# Editing an antibody Fv against an IclR family regulator

The target was an IclR family transcriptional regulator from Pseudomonadota.

Target sequence (residues unprefixed): MAGSQIERAFSLVESLTGEPQGLPLQTLAERLDIPKSAAHRMLTELVRLGYVRQNRENSRYQLSAKLVALGFRYLASNGADIIQPILDRLAPGQR

Starting Fv (heavy chain H:, light chain L:, each numbered sequentially): VH: EVQLVESGGGLVQPKGSLKLSCAASGFTEPSPFENWVRQAPGKGLEWVARIFTLFGVVVTYYADSVKDRFTISRDDSQSMLYLQMNNLKTEDTAMYYCVRGFFLYWGQGTSVTVSS VL: DIQMTQSPASLSASVGETVTITCRASGNIGDELAWFQQKQGKSPQLLVYNADELLDGVPSRFSGSGSGTQYSLKINSLQPEDFGSYYCQHNYSHPYTFGGGTKLEIK

Computed backbone of the complex, before any changes:
């Protein structure tokens, strides 16, 4: 029973994964083809939960270190099962 | 600027097939959310199918009335959305709209008539 | 599946009047409700999302309200361009269903 809000939230997260400089609200709304205020409402929740942060000087949104720490915690428990498929995709058949 | 244009509608006999297309232009990136919505003559709106893409995973959803007969698909390299309609019934007669994002952008529709 | 019951099915009103259209969901939809306007021969257009947020460019005489299972669209001071059909839709969970529509006609 996944709600459309979950899909939108993870799509916002995905949009930010390749953007170390962050993205402005307008760009995030355009990438999801949703109203700007709908994107803002979702980003505000992600900021409250600490998975996204907004830079106070340029108002861009970035992924927070909390999401990275979550990933490292999981890797510490399951490293080989998670990392090996990723390494295979980045350097398949590495000598 | 931004535009969605449906095509592929027409007259078809019951149990026949049609493939609808939707061409998107003016958008800078493919949408993770795309839908088909239909409207029978003189009737209300009915959501038909949805395709959702996240981290390379593609998920599709269908209304019960079309499940196992219709297939939604997309080609991001050509900015196209498709609806393959098989085993058509008279109750599938409708205007079919391509809808992008969170129902923010709608095409003009393509008409499908299923009649003997 | 969540069903949307929209009322009235049709409504006659004069320019300048205020009208209200209601939509009831068969289960709680968490304010994930949209309103659409469809003019004769045209595609639907989004007016309101998240129950009470107007899309940019929609006149302020439109307002959405409600929560839980009960939602309303209010149109103050009707203008000639407001006549047409109105639909509610939830997008809380799959499948996304529309209400049956309300045809708003000139009295």
């Amino acid at each position: 029973m996944a709600g459309s809000q979950i899909e939108r939230a993870f799509s916002l997260v995905e949009s930010l994964t390749g953007e170390p400089q962050g993205l402005p609200l307008q760009t995030l709304a355009e990438r999801l083809d949703i109203p700007k205020s709908a994107a803002h409402r979702m980003l505000t929740e992600l900021v409250r939960l600490g998975y996204v942060r907004q830079n106070r000087e340029n108002s861009r949104y970035q992924l927070s270190a909390k999401l990275v720490a979550l990933g490292f915690r999981y890797l510490a428990s399951n490293g080989a099962d998670i990392i090996q498929p990723i390494l295979d995709r980045l350097a398949p058949g590495q000598r | 600027e931004v535009q969605l244009v449906e095509s592929g509608g027409g007259l078809v006999q019951p149990k026949g097939s049609l493939k609808l297309s939707c061409a998107a232009s003016g958008f800078t990136e493919p949408s993770p959310f795309e839908n088909w919505v239909r409207q029978a003559p003189g009737k209300g709106l009915e959501w038909v199918a949805r395709i959702f893409t996240l981290f390379g995973v593609v998920v599709t959803y269908y209304a019960d009335s079309v499940k196992d007969r219709f297939t939604i698909s997309r080609d991001d390299s050509q900015s196209m959305l498709y609806l393959q309609m098989n085993n058509l019934k008279t109750e599938d007669t409708a205007m079919y709209y391509c809808v992008r994002g969170f129902f923010l952008y709608w095409g003009q529709g393509t008409s499908v008539t299923v009649s003997s | 599946d969540i069903q949307m019951t929209q009322s009235p099915a049709s409504l006659s009103a004069s320019v300048g009047e205020t009208v209200t259209i209601t939509c009831r969901a068969s289960g709680n939809i968490g304010d994930e409700l949209a309103w659409f306007q469809q003019k004769q021969g045209k595609s639907p257009q989004l007016l309101v999302y998240n129950a009470d947020e107007l899309l940019d460019g929609v006149p302020s005489r439109f307002s959405g309200s409600g929560s839980g299972t009960q939602y309303s669209l209010k149109i103050n001071s009707l203008q000639p361009e407001d006549f047409g059909s109105y639909y509610c839709q939830h997008n809380y969970s799959h499948p996304y269903t529309f209400g049956g529509g309300t045809k708003l006609e000139i009295k």

All structures and effects on binding described here were predicted by computer, not measured in a laboratory.

## Trial 1

H:F52→Y, L:Y49→Q and L:Y96→Q ranked worse than the starting design, which remained the current lead. H:F52 had rested against E7, L:Y96 had grazed S4 and E7, and L:Y49 had covered P35 and A38 while hydrogen-bonding to S37. The variant could not be placed reliably, leaving the cause unclear.

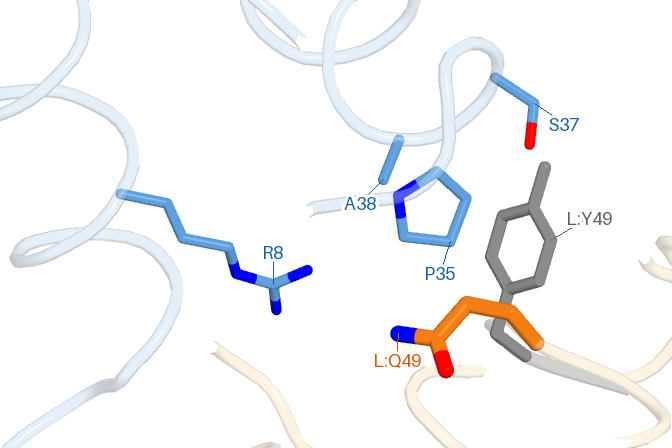
L:Y49→Q near R8, P35, S37 and A38, with the old side chain gray, the new one orange and target residues blue. In every panel, a dashed line is a polar contact in that particular model; the discussion ignores those that don't recur across predictions.

## Trial 2

H:F33→W with H:R100→F underperformed in silico. H:F33 had nestled among E7, R8, S11 and L32, and H:R100 had formed a salt bridge with D33. The new geometry was uncertain, but phenylalanine cannot supply that charge pair, and tryptophan may have fitted poorly.

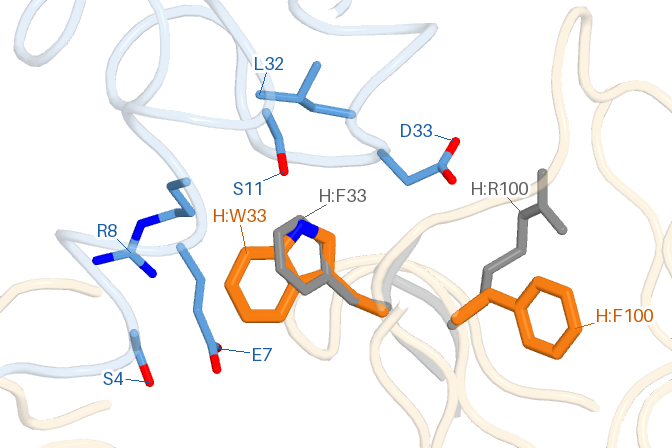
H:F33→W and H:R100→F with E7, R8, S11, L32 and D33.

## Trial 3

L:L55→I and L:Y92→M left the ranking essentially unchanged and were not kept. Isoleucine preserved leucine's nonpolar contact with P35, while methionine, like tyrosine, only skimmed the target's N-terminus. Nearby, L:Y49 switched its hydrogen bond from S37 to R8.

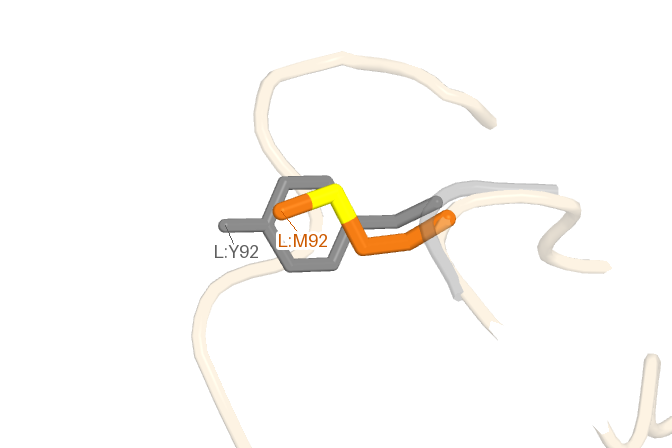
Close-up of L:Y92→M.

## Trial 4

H:F52→V, H:F102→I and L:N91→D ranked better, and this design became the current lead. H:V52 still met E7. In CDR-H3, H:I102 lost touch with R8 but retained the I34 contact and backbone hydrogen bond with D33. L:D91 kept a backbone hydrogen bond to S4 and added a salt bridge with R8.

That charge pair may have helped offset the loss of the salt bridge between H:R50 and E7, although no edit was tested alone.

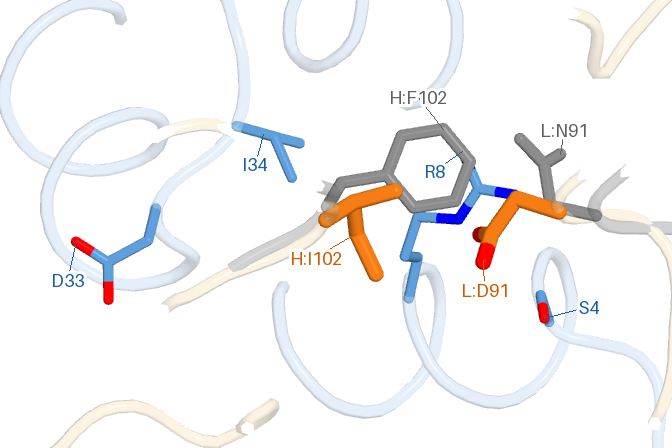
H:F102→I and L:N91→D with S4, R8, D33 and I34.

## Trial 5

With H:F33→Y and H:Y105→L, the design ranked worse. H:Y33 gained hydrogen bonds to S11 and the backbone of E7 and R8, but lay less snugly against E7. H:L105 lost tyrosine's contact with D33. Burying a hydroxyl means stripping away its water, so the new bonds may not have repaid these costs.

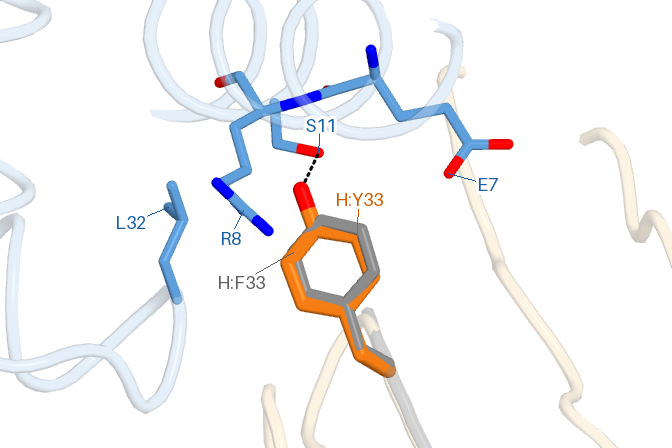
H:F33→Y among E7, R8, S11 and L32.

## Trial 6

H:L54→M and H:L104→A underperformed by a wide margin. H:L54 had leaned on the helical residues F10 and S11, and H:L104 on the loop residues D33 and I34. No dependable arrangement emerged, though alanine plausibly removed useful nonpolar surface and methionine added flexibility.

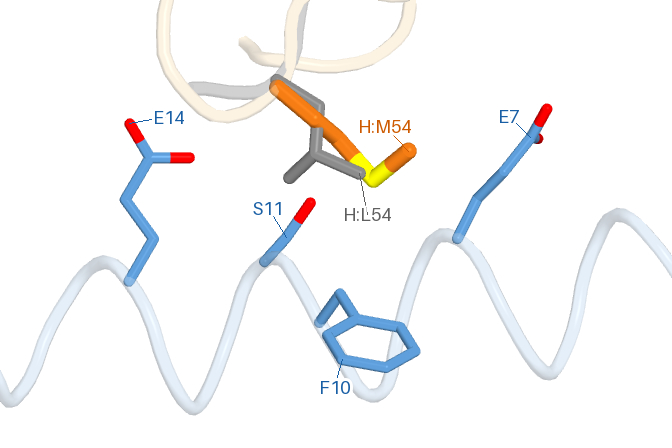
H:L54→M beside E7, F10, S11 and E14.

## Trial 7

Combining H:F33→V, H:R100→H and L:Y49→W gave a far worse ranking. The complex was too uncertain to interpret directly. Valine offers less surface between E7 and L32, mostly neutral histidine is a poor charge partner for D33, and tryptophan might have crowded P35, S37 and A38.

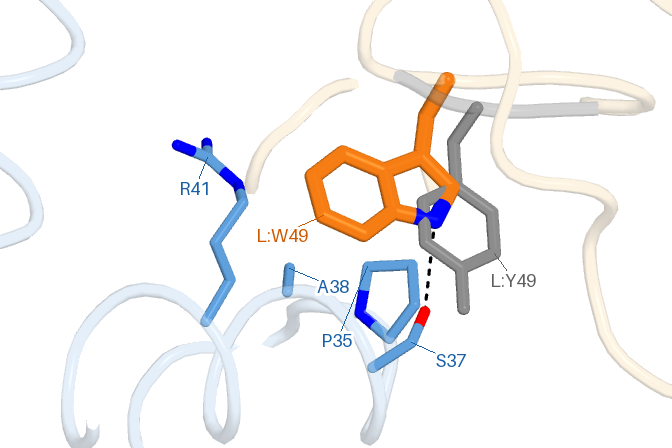
L:Y49→W near P35, S37, A38 and R41.

## Trial 8

L:E32→H, L:N50→L and L:E53→W greatly underperformed the current lead. L:E32 had paired with R8 and hydrogen-bonded to Q5, L:N50 had brushed A38 and R41, and L:E53 had hydrogen-bonded to S37. New contacts could not be assigned, but removing acids near the target's arginines probably spoiled the charge match.

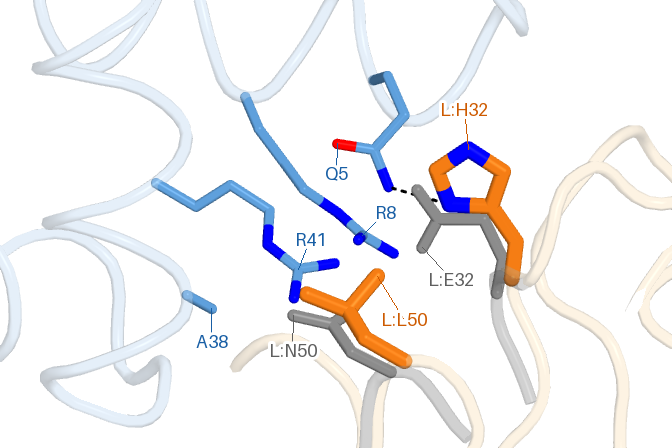
L:E32→H and L:N50→L with Q5, R8, A38 and R41.

## Trial 9

L:Y49→N and L:H94→Y outperformed the current lead in silico and were carried forward. The framework residue L:N49 gave up the A38 contact, stayed against P35 and hydrogen-bonded to R41 as well as S37. Neighbouring L:N50 also settled against R41. Neither residue at L:94 held a steady contact, making the compact amide at L:49 the likelier, though unproven, contributor.

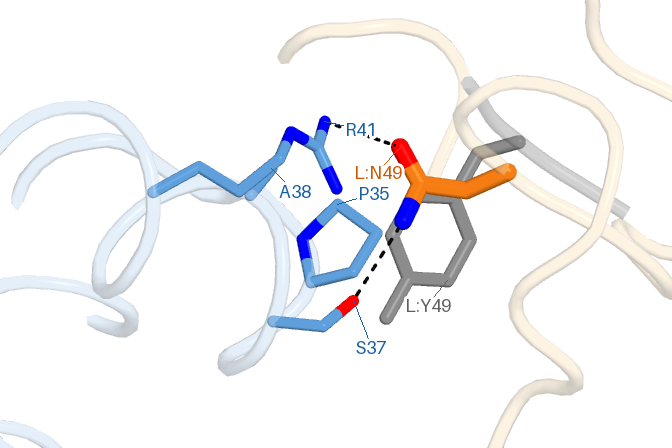
L:Y49→N near P35, S37, A38 and R41.

## Trial 10

The reversion L:N49→Y, together with L:D91→Q, ranked far worse. Tyrosine regained A38 but lost the hydrogen bond to R41. L:Q91 kept only the backbone bond to S4, forfeiting aspartate's additional S4 hydrogen bond and its R8 salt bridge. Tyrosine had been tolerated in earlier leads, which cast suspicion on losing the aspartate.

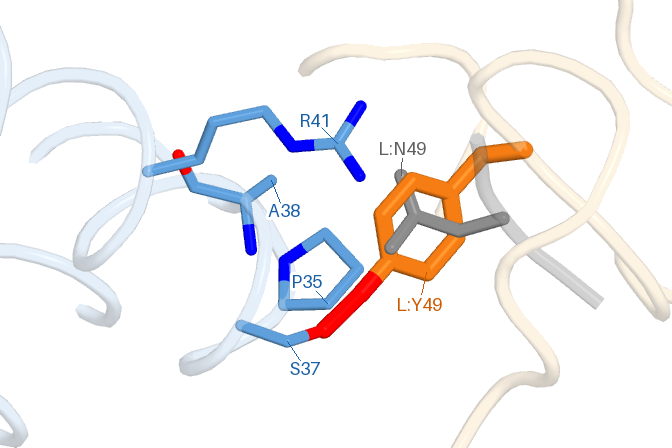
L:N49→Y near P35, S37, A38 and R41.

## Trial 11

H:P32→Y and H:R100→T underperformed heavily. Proline had sat against L32, and arginine had paired with D33. Although the variant's placement was unreliable, short, neutral threonine could not replace that salt bridge, and removing proline may have loosened CDR-H1.

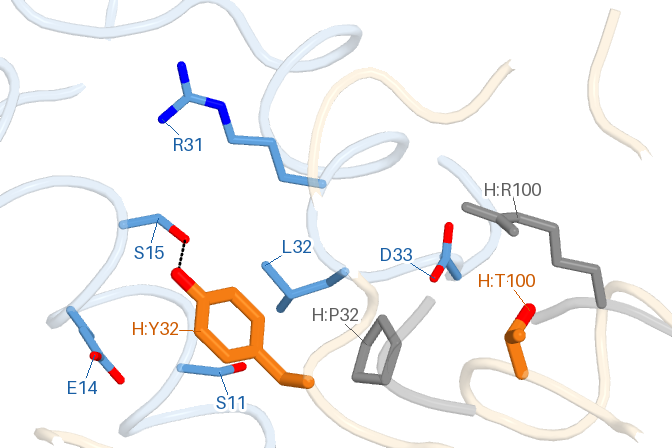
H:P32→Y and H:R100→T with S11, E14, R31, L32 and D33.

## Trial 12

H:F103→L plus L:Y96→L ranked better and became the current lead. Neither leucine touched the target consistently; previously, H:F103 had made no steady contact and L:Y96 only glancing ones with S4 and E7. Elsewhere, L:Y94 gained a hydrogen bond to E7 and H:I102 reached R8, while L:D91 lost its salt bridge. The benefit was possibly indirect, with smaller side chains letting the loops resettle.

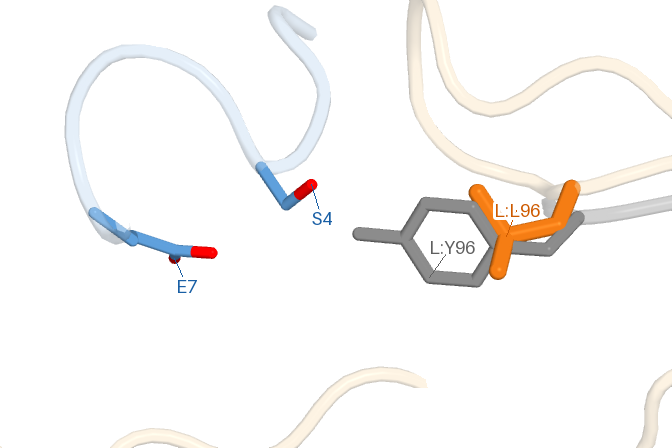
L:Y96→L beside S4 and E7.

## Trial 13

The variant carrying H:F33→W, H:R100→Q and L:N49→T ranked far worse. Its contacts could not be trusted, but it again removed the positive charge facing D33 and altered the ring between E7 and L32. Threonine may also have been too short to reproduce the hydrogen bond from L:N49 to S37.

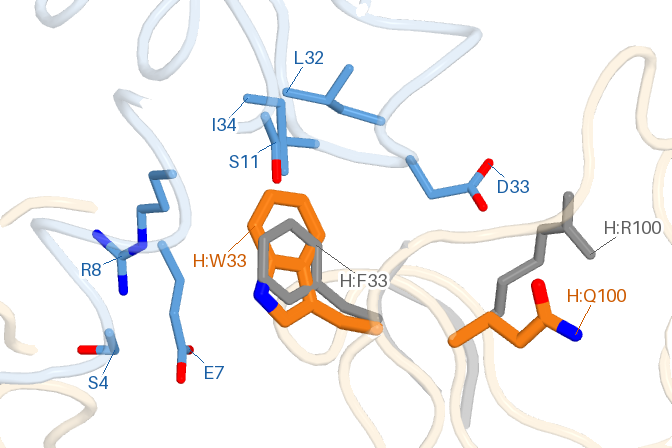
H:F33→W and H:R100→Q with E7, R8, S11, L32 and D33.

## Trial 14

H:S31→R and H:F33→Y underperformed in silico. H:R31 replaced serine's hydrogen bond to D33 with a salt bridge, and H:Y33 added hydrogen bonds to E7, R8 and S11. However, the new arginine lay against the target's R31, which lost its salt bridge with H:E29. One charge pair may simply have displaced another, and burying the hydroxyl may again have been costly.

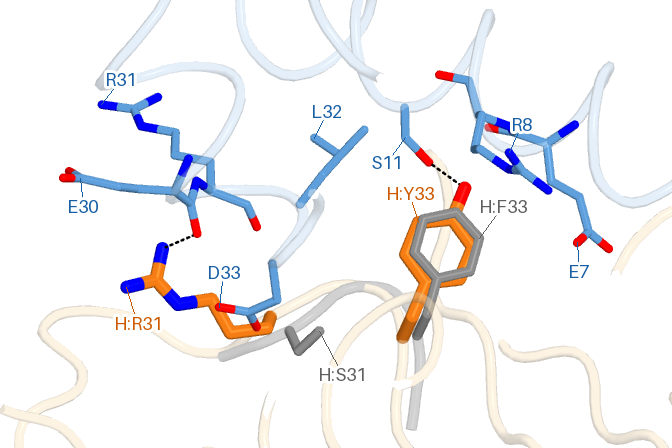
H:S31→R and H:F33→Y with E7, R8, S11, R31, L32 and D33.

## Trial 15

H:F27→Y, L:D91→H and L:S93→Y ranked far worse. H:27 remained peripheral, and L:Y93 gained contacts with M1 and G3. L:H91 held S4 through a backbone bond only, while the H:E29 salt bridge to R31 and the L:N49 bond to S37 disappeared. These polar losses may have outweighed the added N-terminal contact.

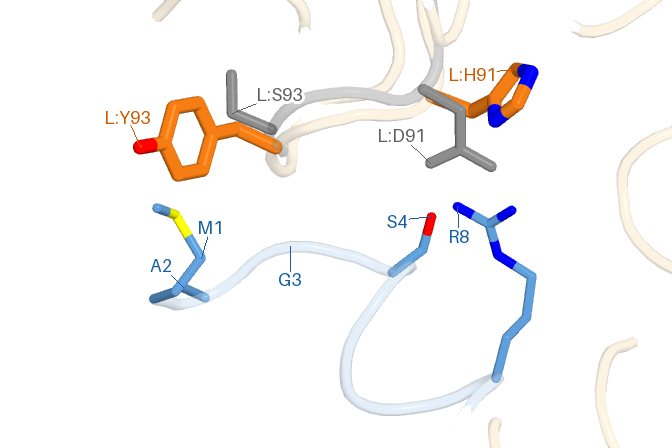
L:D91→H and L:S93→Y with M1, A2, G3, S4 and R8.

## Trial 16

After H:F33→R and H:G101→T, the design underperformed severely. No credible complex was obtained. Arginine would bring positive charge close to R8, where the phenyl ring had fitted, and threonine might strain the loop where glycine had passed lightly over L32 and D33.

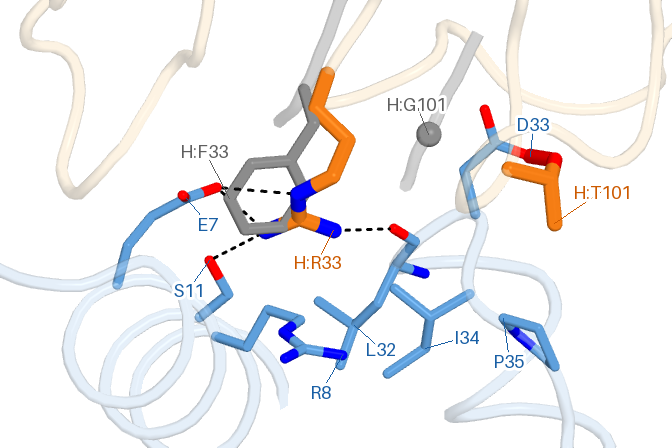
H:F33→R and H:G101→T with E7, R8, S11, L32 and D33.

## Trial 17

H:T53→R and L:E53→S outperformed the current lead and were adopted. H:R53, like threonine, only grazed E14. L:S53 made just a faint contact with S37, giving up glutamate's hydrogen bond there and its salt bridge with R41. The contacts did not explain the improvement.

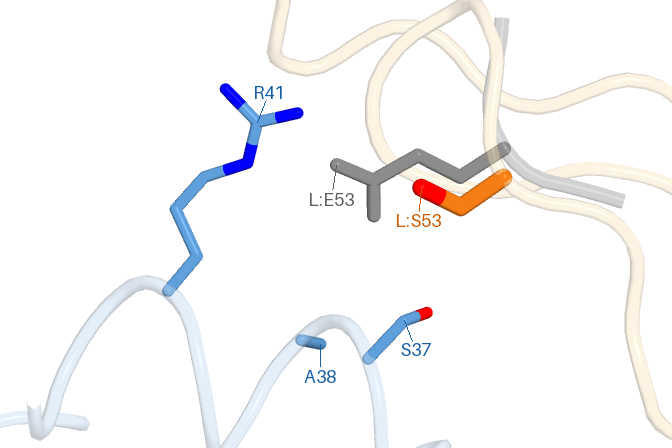
L:E53→S near S37, A38 and R41.

## What the predictions favor

The design from trial 17 was the best overall and ranked far better than the start, with moderate confidence in its predicted interface. It carried H:F52→V, H:T53→R, H:F102→I, H:F103→L, L:Y49→N, L:E53→S, L:N91→D, L:H94→Y and L:Y96→L.

Final Fv: VH: EVQLVESGGGLVQPKGSLKLSCAASGFTEPSPFENWVRQAPGKGLEWVARIVRLFGVVVTYYADSVKDRFTISRDDSQSMLYLQMNNLKTEDTAMYYCVRGILLYWGQGTSVTVSS VL: DIQMTQSPASLSASVGETVTITCRASGNIGDELAWFQQKQGKSPQLLVNNADSLLDGVPSRFSGSGSGTQYSLKINSLQPEDFGSYYCQHDYSYPLTFGGGTKLEIK

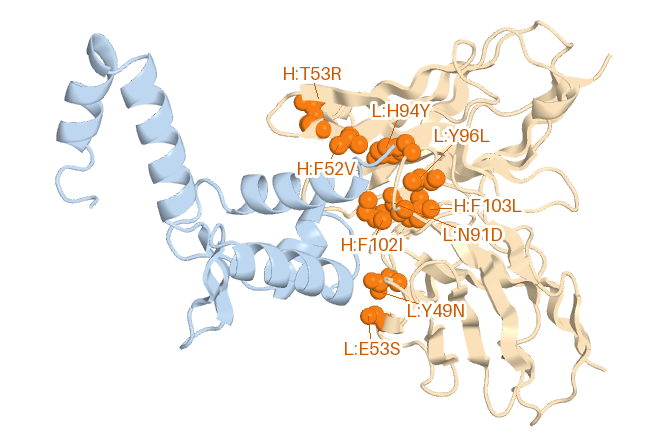
The final complex, with the target pale blue, the binder pale orange and side chains that differ from the start as orange spheres.

Because edits came in groups, preferences at single positions are inferences. In the heavy chain, the predictions favored phenylalanine at H:33, between the target's first helix and L32, and arginine at H:100, opposite D33. Aliphatic H:I102 and H:L104 covered I34, hydrophobic H:L54 and H:F55 covered F10, and acidic H:E29 paired with R31.

In the light chain, they favored an acid at L:32 facing R8, aspartate at L:91 beside S4 and R8, a small amide at L:49 by P35 and S37, and tyrosine at L:94, which ultimately reached E7 and the N-terminus. Smaller aliphatic residues suited H:52, H:103 and L:96.

The edits to avoid were replacements of H:F33, H:R100 or L:D91, since every variant containing one ranked worse, even when it gained new contacts.